How do you cover a patch of greasy side chains that has charged residues around its edge? Burying nonpolar surface is generally favorable, but taking water away from a charge costs energy unless a partner replaces it. This is the problem posed by a site on an Asp23/Gls24 family envelope stress response protein from Actinomycetota. Everything said here about structure and binding comes from computational prediction, not measurement.

The target sequence is: MLDAGSYKLKSGVLELIAGIALSCVDGVSGTGIRGDHPEDAKRRKHITKGIKAELNEGTVLVNLDVNMDYGRDFREVGRNVQREAKDAIEVMTDWPVEAVNVNVVGVNAL

The starting design, an 86-residue minibinder, is: MSRKALKRLLITLSMMIELGGGEDIDEIRELYEKAKDTDDDEVLKEAAREMYKKVQELKNPPSFKDYAEVIEEFAEKALALIEAEN

A model of the two together, with the target as the first chain:
Amino acid sequence: MLDAGSYKLKSGVLELIAGIALSCVDGVSGTGIRGDHPEDAKRRKHITKGIKAELNEGTVLVNLDVNMDYGRDFREVGRNVQREAKDAIEVMTDWPVEAVNVNVVGVNAL
Amino acid sequence: MSRKALKRLLITLSMMIELGGGEDIDEIRELYEKAKDTDDDEVLKEAAREMYKKVQELKNPPSFKDYAEVIEEFAEKALALIEAEN
């Protein structure tokens, strides 16, 4: 067998997909990619920071620790995060997402 | 729906190539920007074809070392979506 570590690579890809999706959600701060910054390679940890994705028998479970902008409706932003992460993973991998658990761990001032 | 999926594939590909240390980041970003805001299916399909060609140029030798297999897989998925009618 050629790829003894392919399950680990797939898990890291799921976290990357979710991180990219989160960077597109309005009201979420502290997880986005800054695409025009020369240190993008150093930012790989930042885009998946606080993201844990597991693939168990063909279904995906995602746990997200996110920071949100002060003054936003956190329930609405949380639902948007769930939808975007689920949609991104299901589109990119065709694996169903069982759940996306969102924990608000910080609030950022403007 | 297939337009939304194709745009998501192109966004994800662009960022993965950038994060994997790929060359020609400006070219890749230009393809993404062309596709991001268009309502024209032919512009979107052409951007996806150009992205697929760019990925093939970069994979041999691979210039995006950390994600090479995944980048190629997603580029192939994008091409497959273009071939789907409707």

The binder meets the target mainly through helix 1, helix 4 and the loop leading into helix 4. Every mutation is in the binder, and each trial is made on and compared with the running best, initially the starting design.

Trial 1 combines Thr12→Ile in helix 1 with Glu76→Lys in helix 4, and predicted binding is far weaker. Thr12 had rested against the target's Met92, while Glu76 had no lasting contact. The variant cannot be placed confidently, so neither the bulkier side chain nor the charge reversal can be singled out.

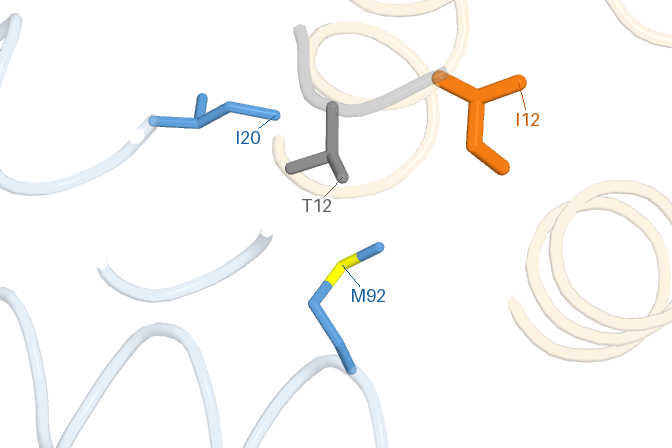
Thr12→Ile near target Ile20 and Met92, overlaid on the earlier pose, with the old side chain gray, the new one orange and target residues blue. Dashes in these pictures mark polar contacts in a single prediction; only those that persist from model to model count as bonds in the text.

Trial 2 makes Lys4→Arg in helix 1 and Tyr32→Lys in helix 2, and the modelled interface improves. Lys4 only grazed the target's Asp87, but Arg4 forms a salt bridge with it, plausibly helped by its longer reach and broad guanidinium group. Position 32 stays off the interface. The binder also shifts, bringing Met16 against target Ile17 and Leu19 against target Ile20. This pair carries forward as the running best.

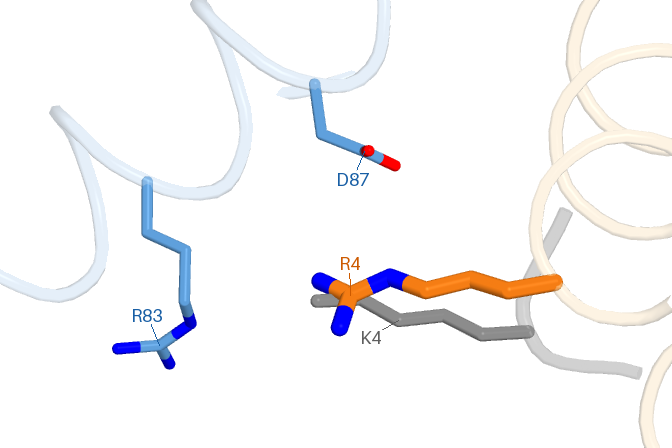
Lys4→Arg beside target Arg83 and Asp87.

In trial 3, Arg8→Leu in helix 1 and Asp66→Gln in the loop underperform in silico. Arg8 had formed salt bridges with the target's Glu84 and Asp87 while lying against Asp87, Ala88 and Val91. Leucine, shorter and uncharged, keeps only the packing on Asp87. Gln66 gives up a faint touch on target Lys10, and binder Met16 leaves target Ile17, so the loss may have several sources.

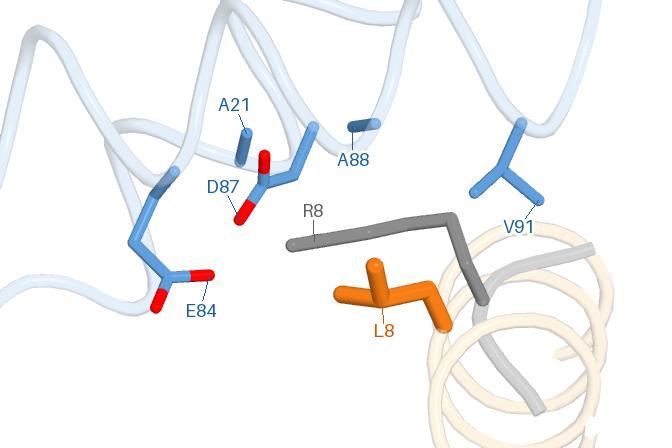
Arg8→Leu among target Glu84, Asp87, Ala88 and Val91.

Trial 4 pairs Arg8→Val with Met16→Phe, both in helix 1, and the design is much less likely to bind, by the model. No reliable pose emerges. Valine cannot make arginine's salt bridges, and a rigid ring may fit poorly where flexible Met16 lay against target Leu16 and Ile17.

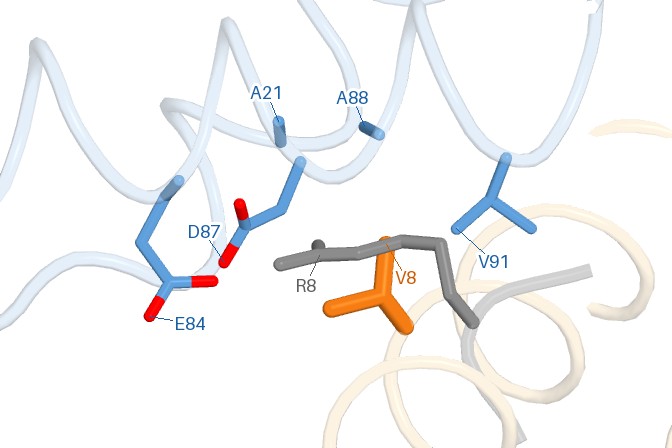
Arg8→Val near target Glu84, Asp87, Ala88 and Val91.

With Met15→Tyr in helix 1 and Glu73→Leu in helix 4, trial 5 gives weaker predicted binding. Tyr15 still meets the target's Ile20, and Leu73 packs against target Tyr7, which glutamate only brushed. Binder Met16, however, loses target Ile17. A new contact at the edge may not repay one lost in the middle.

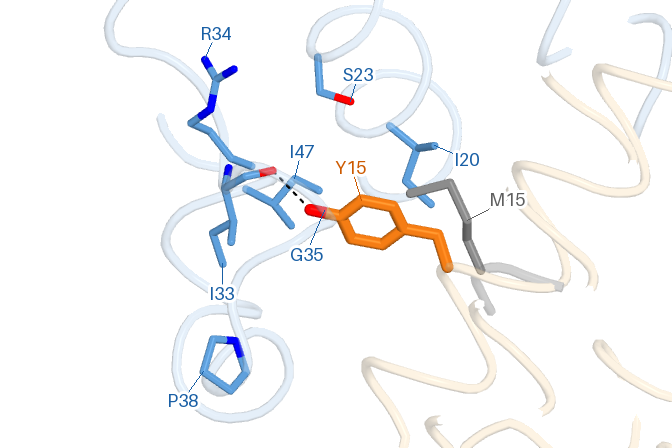
Met15→Tyr near target Ile20, Ser23 and Ile47.

Trial 6 brings together Arg8→Leu, Leu9→Phe, Asp66→Gln and Glu85→Ser, and it outperforms the running best in silico. Arg8's salt bridges go, leaving Leu8 against target Asp87 and Ala88. Next door in helix 1, Phe9 covers target Val91 and Met92, where leucine reached only Met92. Gln66 and Ser85, the latter in helix 4, make no steady contact. As the pose shifts, binder Lys77 gains a hydrogen bond to the backbone of target Met92, while binder Ala5 and Tyr67 lose their packing on target Val91 and Arg44, respectively.

The mutations at 8 and 66 lost ground by themselves in trial 3, so the recovery involves Phe9, Ser85 or both. The ring's wider nonpolar coverage is the likelier explanation. All four mutations enter the running best.

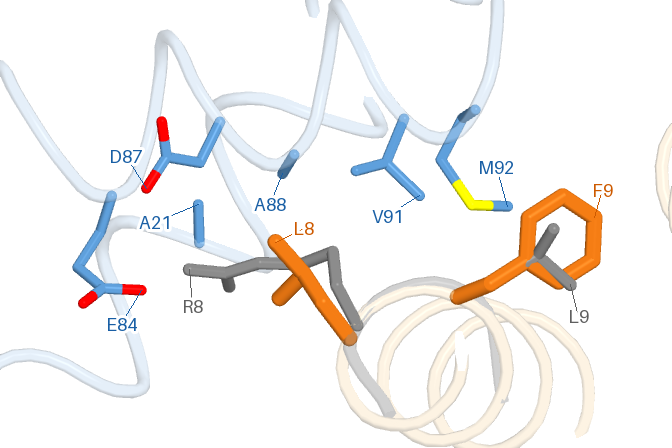
Arg8→Leu and Leu9→Phe facing target Asp87, Ala88, Val91 and Met92.

Trial 7 introduces Phe9→Asn, Arg29→Asp, Gln66→Glu and Lys77→Leu, and the modelled interface deteriorates sharply. The complex has no dependable pose. Small, polar asparagine is a poor stand-in for the ring on target Val91 and Met92. In helix 4, leucine can replace neither Lys77's hydrogen bond nor its salt bridge to target Asp94. Positions 29, in helix 2, and 66 had no contacts to lose, though both become more negative.

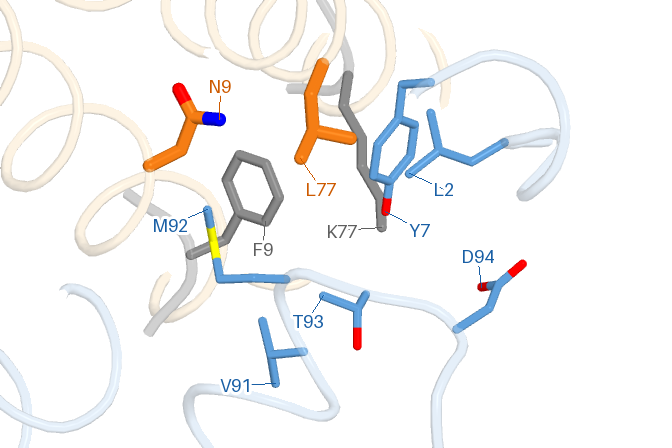
Lys77→Leu and Phe9→Asn around target Val91, Met92 and Asp94.

For trial 8, the mutations are Leu8→Val and Glu73→Lys, and predicted binding is weaker. Val8 keeps target Ala88 but no longer reaches Asp87, and position 73 makes no steady contact with either charge. Valine's shorter reach and lower helix propensity are reasonable suspects, though the charge reversal may contribute.

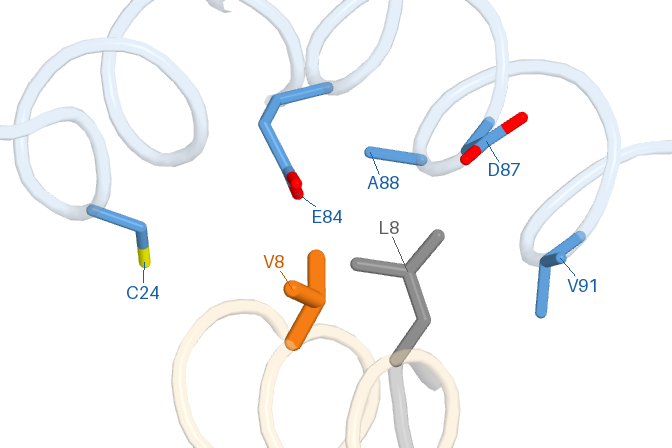
Leu8→Val near target Asp87, Ala88 and Val91.

Trial 9 combines Leu8→Val, Leu13→Lys, Gly21→Lys and Glu73→Asn, and it underperforms badly in silico. The model cannot settle on a placement. Besides shortening residue 8, the variant puts positive charge in helix 1 where Leu13 skimmed the target's nonpolar Met92, and in a loop where Gly21 skimmed its like-charged Arg44. Either could be costly.

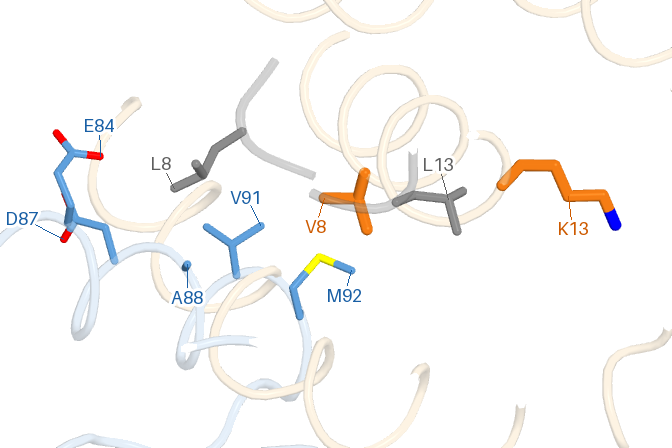
Leu8→Val and Leu13→Lys overlaid on the earlier pose, near target Asp87, Ala88, Val91 and Met92.

Trial 10 makes Ala5→Met and Leu19→Met in helix 1, leaving the design far less likely to bind, by the model. Met5 packs on target Ala88 and Val91, where alanine only grazed Val91. Met19 keeps target Arg44 but trades Ile20 and Ile47 for Leu16. The binder shifts: Arg4 loses its salt bridge, and Leu8 moves from target Asp87 and Ala88 to Ile20. Although binder Ile11 and Thr12 gain contacts, the longer side chains seem to displace helix 1 from a better seat.

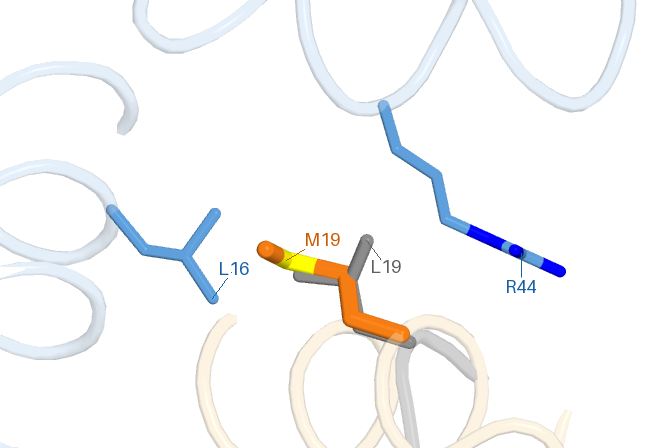
Leu19→Met beside target Leu16 and Arg44, with the old binder overlaid on the new pose.

In trial 11, Leu19→Gln and Phe74→Tyr make predicted binding much weaker. No trustworthy pose remains. Leu19 had lain against target Ile20, Arg44 and Ile47, and Phe74, in helix 4, against target Val13 and Met92. Both mutations add polar groups to largely nonpolar contacts, where shedding water would probably go unrewarded.

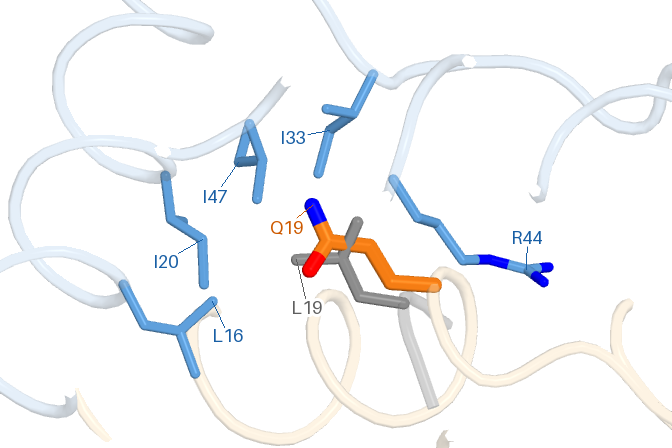
Leu19→Gln overlaid on the earlier pose, near target Ile20, Arg44 and Ile47.

Trial 12 tries Phe9→Leu, Thr12→Ile, Leu19→Ile and Gln66→Glu, and the modelled interface deteriorates. Leu9 retains target Val91 and Met92, Ile12 adds target Ile17 and Ala88 to threonine's Ile20 and Met92, and Ile19 lets go of target Arg44. Glu66 makes no contact. The pose shifts and brings new packing elsewhere, but binder Met16 loses target Ile17 and Lys77 loses its backbone hydrogen bond. Those losses may outweigh the gains. Ile12 is compatible with a pose here, so it need not explain trial 1 alone.

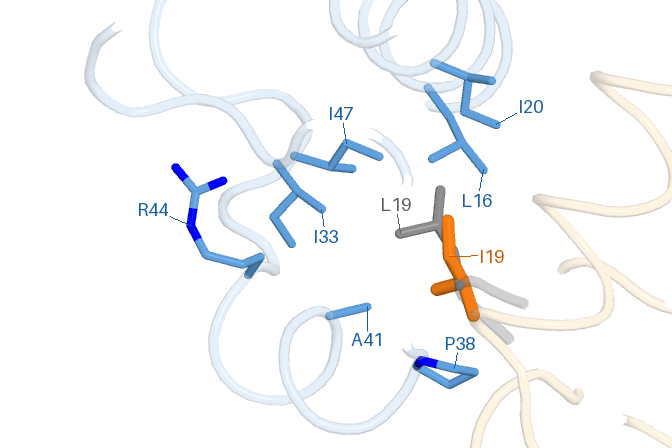
Leu19→Ile among target Ile20, Arg44 and Ile47.

Trial 13, with Gln66→Glu and Glu69→Ile near the start of helix 4, underperforms in silico. Glu66 and binder Val70 both gain packing on the target's Leu9, while position 69 stays clear of the target. With nothing visibly lost, the contacts do not explain the result.

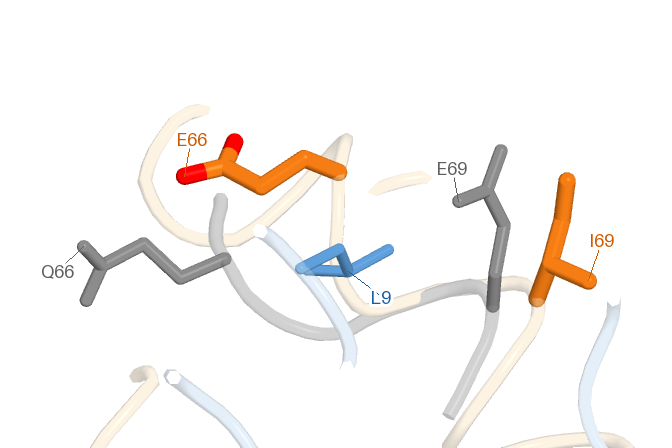
Gln66→Glu and Glu69→Ile with target Leu9, the old binder overlaid on the new pose.

Trial 14 sets Phe9→Pro alongside Glu69→Leu, and the model rates binding as far less likely. The pose becomes uncertain. Position 69 had no contact, whereas proline removes the ring from target Val91 and Met92. Lacking a backbone NH, it probably also disrupts helix 1.

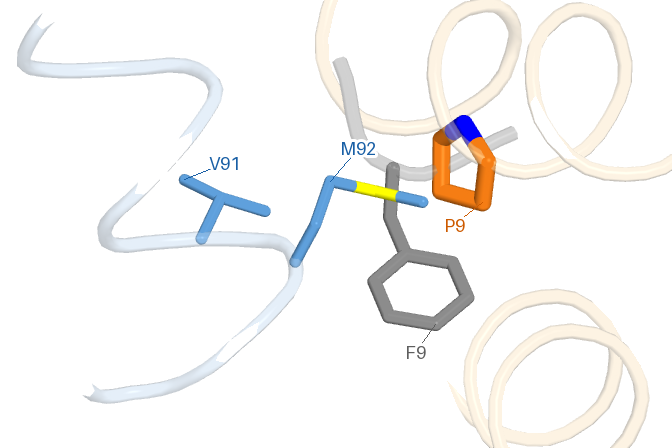
Phe9→Pro opposite target Val91 and Met92.

In trial 15, Ala47→Val and Lys53→Arg, both in helix 3, give stronger predicted binding. Neither position touches the target steadily before or after, so the contacts offer no explanation, although an effect on the binder's own fold is conceivable. Both mutations join the running best.

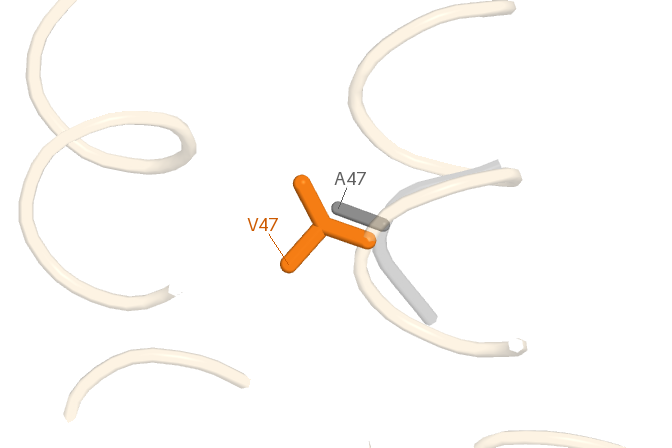
Ala47→Val, with no target residue close enough to draw.

Trial 16 makes Gly20→Ala at the end of helix 1 and Phe74→Ile, and the modelled interface deteriorates severely. The binder has no convincing placement. Isoleucine is nonpolar but may be too short to span target Val13 and Met92 as the ring did. Gly20 made no steady contact, yet glycines at helix ends often adopt backbone angles that alanine disfavors, so either mutation could be responsible.

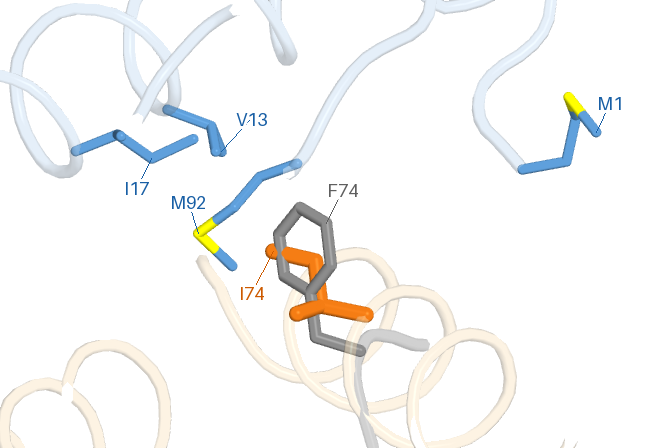
Phe74→Ile near target Val13, Ile17 and Met92.

The overall best is the design from trial 15, which far outperforms the start in silico and has a confidently predicted interface. It carries Lys4→Arg, Arg8→Leu, Leu9→Phe, Tyr32→Lys, Ala47→Val, Lys53→Arg, Asp66→Gln and Glu85→Ser.

Its sequence is: MSRRALKLFLITLSMMIELGGGEDIDEIRELKEKAKDTDDDEVLKEVAREMYRKVQELKNPPSFKQYAEVIEEFAEKALALIEASN

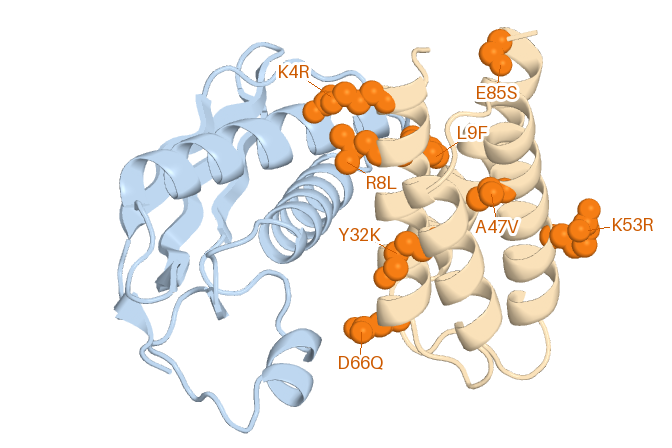
The final complex, with the target pale blue, the binder pale orange and side chains that differ from the start as orange spheres.

For this target, the predictions favor a nonpolar center flanked by positive charges. Binder Phe9, Thr12, Met16 and Phe74 surround the target's Met92, with aromatic rings favored at 9 and 74. Binder Met15, Met16 and Leu19 cover target Ile20, and Met16 also reaches Ile17, a contact missing from several weaker variants. Binder Tyr67 and Val70 rest on target Leu16 and Val13, respectively, and Leu8 serves in the company of Phe9. At the edge, binder Arg4 pairs with target Asp87, while Lys77 engages both target Asp94 and the Met92 backbone.

The predictions argue against polar replacements at binder positions 9, 19 and 74, valine at 8, proline within helix 1, and added bulk that moves that helix. Since mutations always came in groups, these preferences are inferences. Extra contacts alone do not make a better design in the model, which tends to favor keeping the central packing and the flanking polar bonds together.